A lone phenylalanine, set among mostly charged and polar helical residues, was the most distinctive feature of the site examined on a coiled coil domain-containing protein from Gammaproteobacteria. The binder was a nanobody of 121 residues, numbered sequentially rather than by an antibody convention. Every structure, and every gain, loss or lack of change in binding, was computed rather than measured.

Target sequence: MSERQKHVDTMKAKIDEWNNDINEIEKKAKNASSDLNEEYQSQIGALKKQRDEAFVKLEEIQNTTDSAWQDVKSGAEDAWDAISHAFSSAKEKLFDKTGSK

Starting nanobody: QVQLVESGGGLVQAGGSLRLSCAASGYSSSLYPMGWFRQAPGKEREGVAAMNSNGDSTLYADSVKGRFTISRDKGKNTVYLQMDSLKPEDTATYYCAAGYGYDLDPDWRHWGQGTQVTVSS

In silico complex, binder last:
Amino acid sequence: MSERQKHVDTMKAKIDEWNNDINEIEKKAKNASSDLNEEYQSQIGALKKQRDEAFVKLEEIQNTTDSAWQDVKSGAEDAWDAISHAFSSAKEKLFDKTGSK
Amino acid sequence: QVQLVESGGGLVQAGGSLRLSCAASGYSSSLYPMGWFRQAPGKEREGVAAMNSNGDSTLYADSVKGRFTISRDKGKNTVYLQMDSLKPEDTATYYCAAGYGYDLDPDWRHWGQGTQVTVSS
Repeated sequence: MSERQKHVDTMKAKIDEWNNDINEIEKKAKNASSDLNEEYQSQIGALKKQRDEAFVKLEEIQNTTDSAWQDVKSGAEDAWDAISHAFSSAKEKLFDKTGSK
Repeated sequence: QVQLVESGGGLVQAGGSLRLSCAASGYSSSLYPMGWFRQAPGKEREGVAAMNSNGDSTLYADSVKGRFTISRDKGKNTVYLQMDSLKPEDTATYYCAAGYGYDLDPDWRHWGQGTQVTVSS
């Protein structure tokens, strides 16, 4: 398995995890009042935006060649790490607030 | 660009079964979560079943749980909906969808043209 394909498989698995997280939060939002649901939907929208940006990067990496990958690898990894960190931080804050709200 | 083509629709008696197929093609088609939606005349399009890209996580509408099964080909280009114990209220146009997430909200990025399922009593 090429280094590029290993990155694709890892990214795909991580995006699947994020989609599960988003679905869990959406279930909580559907059980909330209409005002609280609007606030939850704003936060879910931000998470979905990060997930969408990550998916676009995954598509770009899938669509390149192994030789072209060597030229763009560092920048792609940096972008992925930033998106992944942003998603994880936002998720952690939402789950940490479950008992305080 | 992902292209989706549904097949397997038809007329079936209540209590019967059908298997819908969705052939996905195009670059990166194996990366996408996929799902099945339906729309009856005069109603909004609603989610029926959804599956993540590697096939290990699924969602179902409450109205179809235990009767419908979404599955995915190991070759990654075909998604199926096995529909058992069909009821007249399952009558609808069924659409295959592909997108970045998998949920039952009808806001996915890519859609097929639809296949008609009619369940007679």

In the starting model, binder residues L31, Y32 and P33 of CDR1 and Y100 of CDR3 gathered around that phenylalanine, the target's F55, while CDR2 met the target's D16. Each variant was compared with its parent sequence, the best design up to that point.

## Tyrosine at position 101

Introduced into CDR3, G to Y at position 101 was a large setback for predicted binding. The glycine had only grazed the target's N19 and R51, and the variant could not be placed reliably. A ring may not have fitted, or the loop may have needed glycine's flexibility.

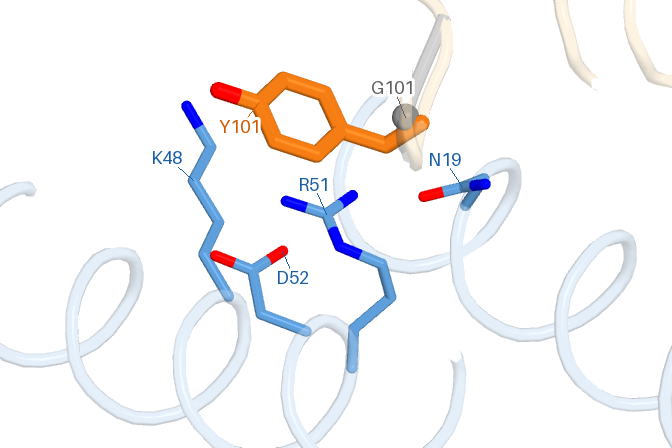
G to Y at position 101, laid onto the parent's pose near target N19, K48, R51 and D52, with the old side chain gray, the new orange and target residues blue. In every panel, a dashed line is a polar contact in that particular model; the discussion ignores those that don't recur across predictions.

## Positions 53 and 102

The binder bearing S to G at position 53 and Y to M at position 102 was predicted to engage the target about as tightly as its parent, which was retained. In CDR2, glycine lost the serine's hydrogen bond to target D16. In CDR3, methionine lost the tyrosine's bond to target N20 but still lay against N19 and kept the backbone bond to N23. Neither lost bond appeared essential.

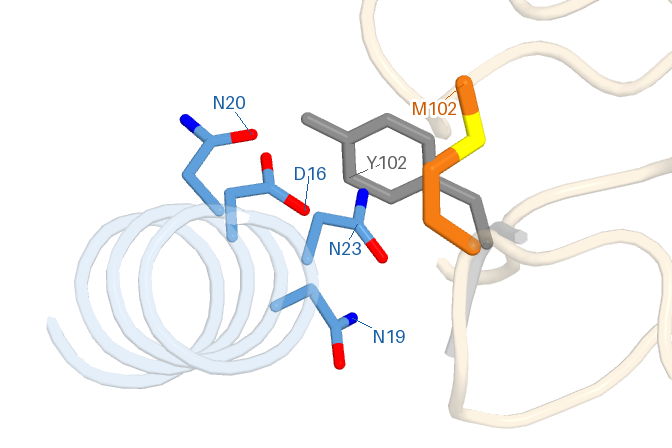
Y to M at position 102, with target D16, N19, N20 and N23.

## Positions 31 and 101

With L to W at position 31 and G to T at position 101, the binder was predicted to underperform its parent by far. The leucine had nestled among target K12, F55, L58, E59 and Q62, whereas the variant found no dependable binding arrangement. Either enlargement could have been responsible.

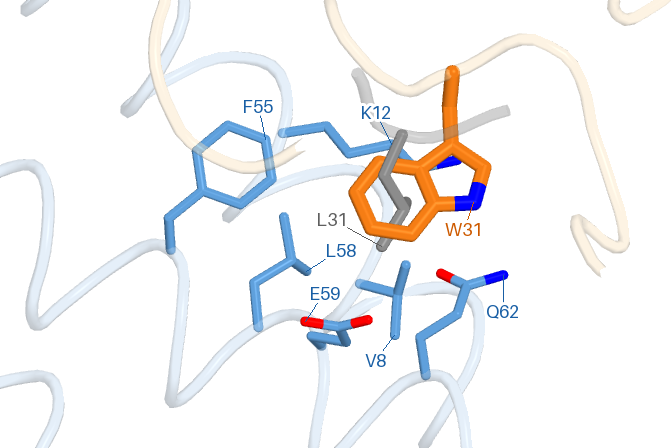
L to W at position 31, with target V8, K12, F55, L58, E59 and Q62.

## Positions 27 and 30

Together, Y to S at position 27 and S to T at position 30 improved predicted binding, and this variant became the parent sequence. The tyrosine had rested against target N63 and bonded to its backbone; serine hydrogen-bonded to N63 and, through its own backbone, to Q62. Position 30, previously in marginal contact, gained a backbone bond to target K12. Small polar residues may have suited this edge of CDR1, although neither mutation could be credited alone.

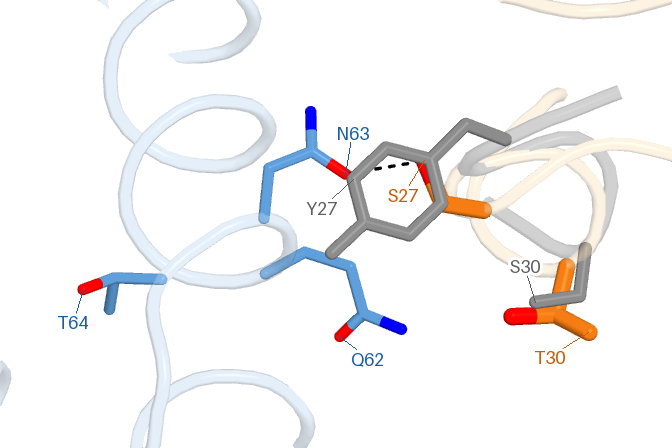
Y to S at position 27 and S to T at position 30, with target Q62, N63 and T64.

## Aspartate at position 54

The binder bearing N to D at position 54 was expected to bind less tightly than its parent. The CDR2 asparagine had hydrogen-bonded to target D16. Aspartate formed a salt bridge with target K12 but brought negative charge close to D16, and repulsion plausibly outweighed the new pairing.

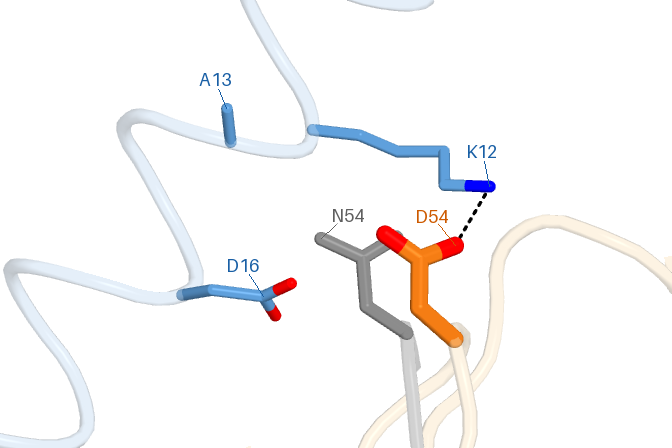
N to D at position 54, with target K12, A13 and D16.

## Glutamate at position 103

With D to E at position 103, the binder outperformed its parent in the predictions and replaced it. The CDR3 aspartate had sat near the like-charged E26 of the target. Glutamate, one methylene longer, lay along target K48 and formed a salt bridge with R51, so the extra reach apparently turned repulsion into attraction. CDR2 also gained hydrogen bonds, from binder N52 to target N20 and the D16 backbone, and from binder S53 to target K12.

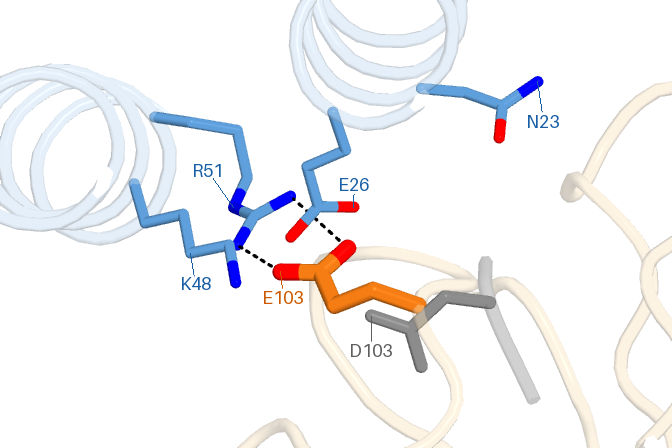
D to E at position 103, with target N23, E26, K48 and R51.

## Lysine at position 100

The mutation Y to K at position 100 was a setback for predicted binding. Tyrosine had spread across target D52, F55, V56 and E59, hydrogen-bonding to the last. Lysine kept contact with D52 and F55 and the backbone bond to target N19, but lost V56 and E59. Despite the acidic surroundings, positive charge seemed a poor substitute for a broad ring.

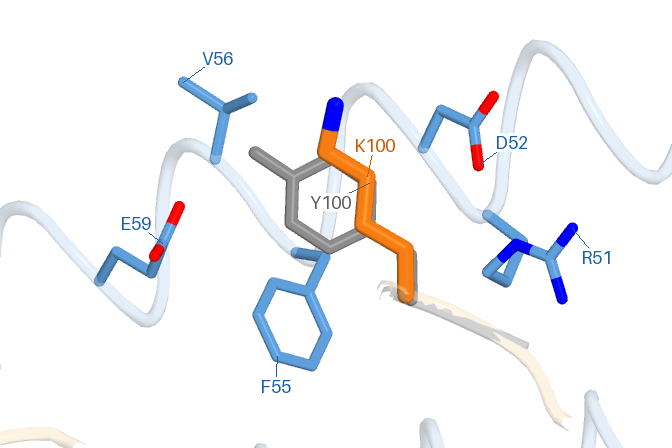
Y to K at position 100, with target R51, D52, F55, V56 and E59.

## Alanine at position 101

The binder bearing G to A at position 101 was predicted to bind far less tightly than its parent. Alanine pressed against target R51, which glycine had scarcely reached, while the newly gained CDR2 hydrogen bonds disappeared. That even a methyl group was so costly suggested tight space or a backbone shape favoring glycine, consistent with the tyrosine and threonine variants.

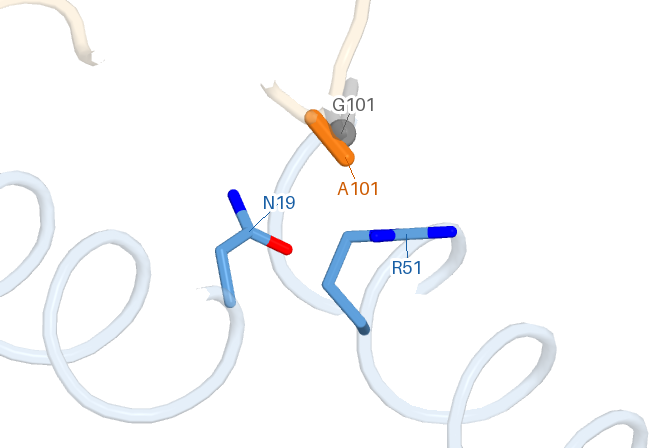
G to A at position 101, with target N19 and R51.

## Positions 31 and 103

Carrying L to Y at position 31 and E to Q at position 103, the binder fell far below its parent in predicted binding. Tyrosine gave up leucine's contacts with target F55, L58 and Q62 and merely brushed K12. Glutamine touched target I22 and hydrogen-bonded to N19, N23 and R51, but could not form the salt bridge. Binder S27 and S28 also lost their bonds to target N63. Lost packing and lost charge could both have contributed.

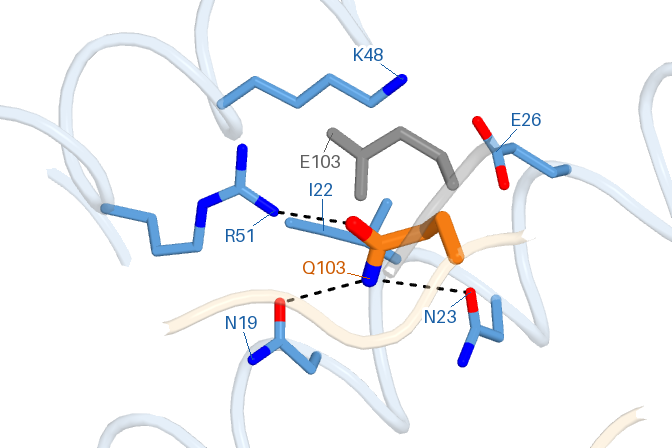
E to Q at position 103, with target N19, I22, N23, E26, K48 and R51.

## Positions 32 and 100

Introduced together, Y to R at position 32 and Y to N at position 100 weakened predicted binding. Arginine stayed against target F55 and exchanged a hydrogen bond to E59 for a salt bridge. Asparagine hydrogen-bonded to target D52 and touched R51 and F55, but no longer reached V56 or E59. The new polar contacts apparently did not compensate for removing both rings.

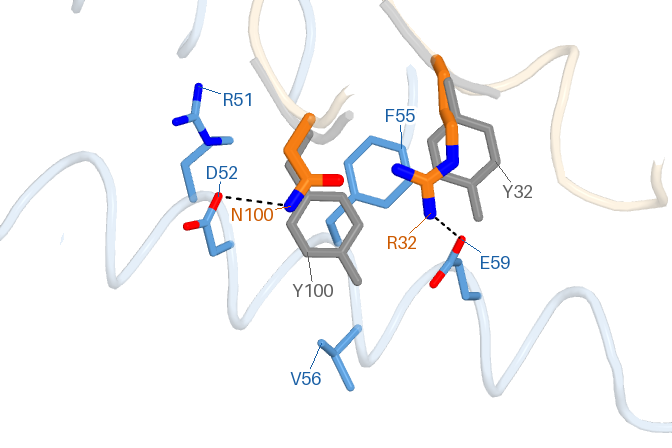
Y to R at position 32 and Y to N at position 100, with target R51, D52, F55, V56 and E59.

## Glutamate at position 52

The binder bearing N to E at position 52 was expected to engage the target less tightly than its parent. The asparagine had hydrogen-bonded to target N20 and the D16 backbone. The variant adopted a different pose, with glutamate forming salt bridges to target K48 and R51 while lying near E26. Repulsion from D16 may have disfavored the original arrangement.

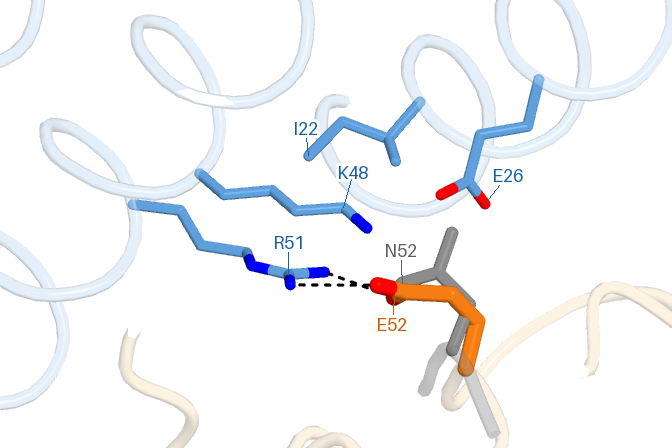
N to E at position 52, with the parent laid onto the new pose near target I22, E26, K48 and R51.

## Leucine at position 32

With Y to L at position 32, the binder was computed to underperform its parent by a wide margin. Leucine still touched target F55 but lost both the packing and the hydrogen bond to E59, and binder S28 lost its bond to target N63. Hydrophobicity alone seemed insufficient; tyrosine, like the arginine tested earlier, could also offer E59 a polar partner.

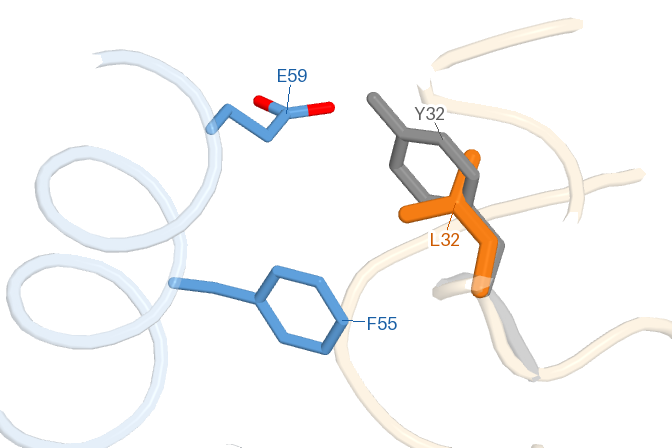
Y to L at position 32, with target F55 and E59.

## Positions 31 and 100

The pairing of L to A at position 31 with Y to H at position 100 was a large setback for predicted binding. Both original residues had covered target F55, and shrinking them together may have removed too much of that packing. The variant yielded no trustworthy pose with which to test this explanation.

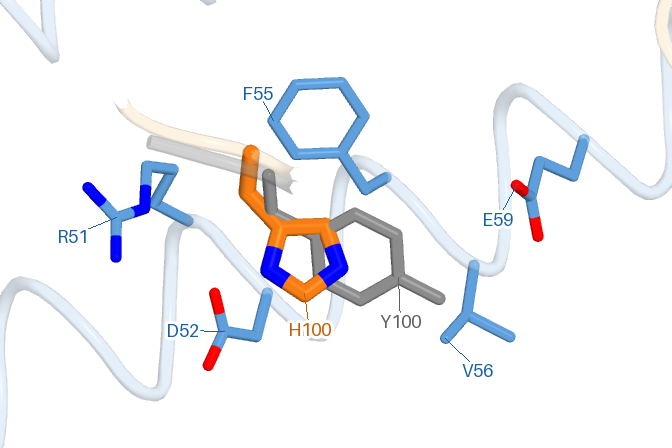
Y to H at position 100, with target R51, D52, F55, V56 and E59.

## Tryptophan at position 103

The binder bearing E to W at position 103 was predicted to bind far less tightly than its parent. Tryptophan lay against target I22 and K48, but the salt bridge to R51 vanished, as did the CDR2 bonds that had arrived with glutamate. A well-placed charge appeared to matter more here than bulk.

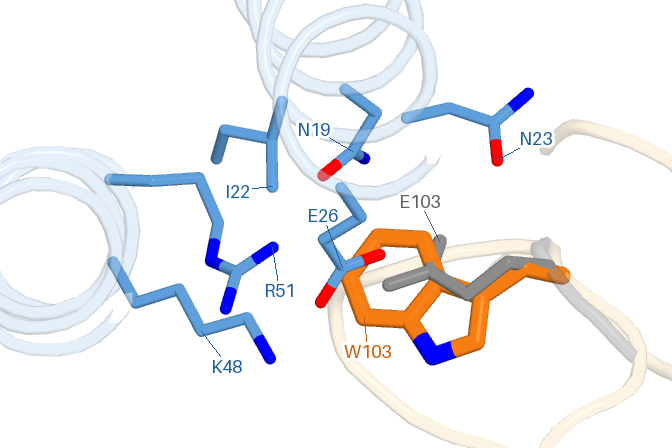
E to W at position 103, with the parent laid onto the new pose near target N19, I22, N23, E26, K48 and R51.

## Threonine at position 105

With D to T at position 105, the binder was predicted to perform like its parent, which was retained. The CDR3 aspartate had formed a salt bridge with target K48, whereas threonine made no persistent contact. This bridge therefore seemed to contribute little.

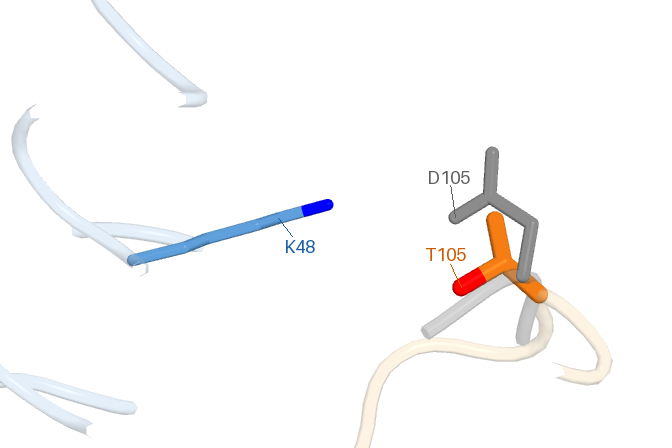
D to T at position 105, with target K48.

## Positions 52 and 105

Combining N to H at position 52 with D to Y at position 105 greatly weakened predicted binding. The binder's asparagine had engaged target D16 and N20, and its aspartate K48, but the variant could not be positioned with confidence. The tolerance of threonine at 105 hinted that histidine was the problem, although tyrosine's bulk could not be excluded.

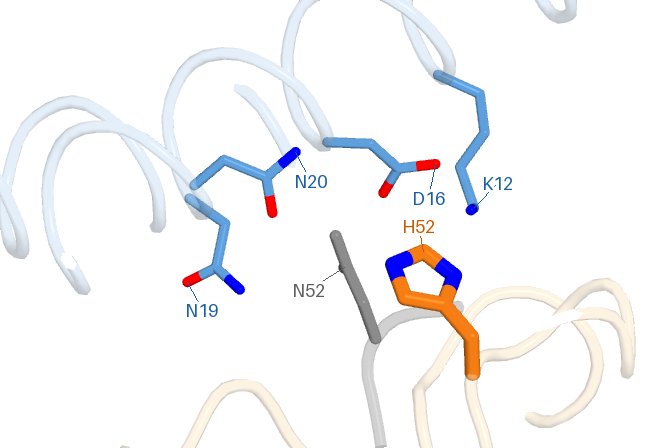
N to H at position 52, with target K12, D16, N19 and N20.

## The final design and the target's preferences

The best design carried Y to S at position 27, S to T at position 30 and D to E at position 103. Its interface was modelled with confidence, and its predicted binding far exceeded that of the starting nanobody.

Final sequence: QVQLVESGGGLVQAGGSLRLSCAASGSSSTLYPMGWFRQAPGKEREGVAAMNSNGDSTLYADSVKGRFTISRDKGKNTVYLQMDSLKPEDTATYYCAAGYGYELDPDWRHWGQGTQVTVSS

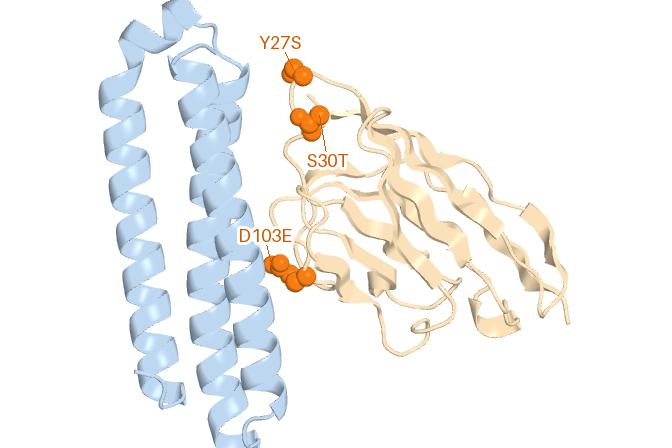
The final complex, with the target pale blue, the binder pale orange and side chains that differ from the start as orange spheres.

The predictions favored a core around target F55 built from binder L31, Y32, P33 and Y100, with both tyrosines also hydrogen-bonding to target E59. Leucine at 31 was never replaced alone, so its case was less certain. They also favored glycine at binder position 101, glutamate at 103 to reach target R51, and neutral asparagines at 52 and 54 beside target D16. Serine at 27, near target Q62 and N63, and threonine at 30 were favored as a pair, while binder positions 53, 102 and 105 tolerated some change. The changes to avoid were any side chain at 101, acids facing D16, loss of the tyrosines at 32 and 100, and replacement of the charge at 103 with bulk.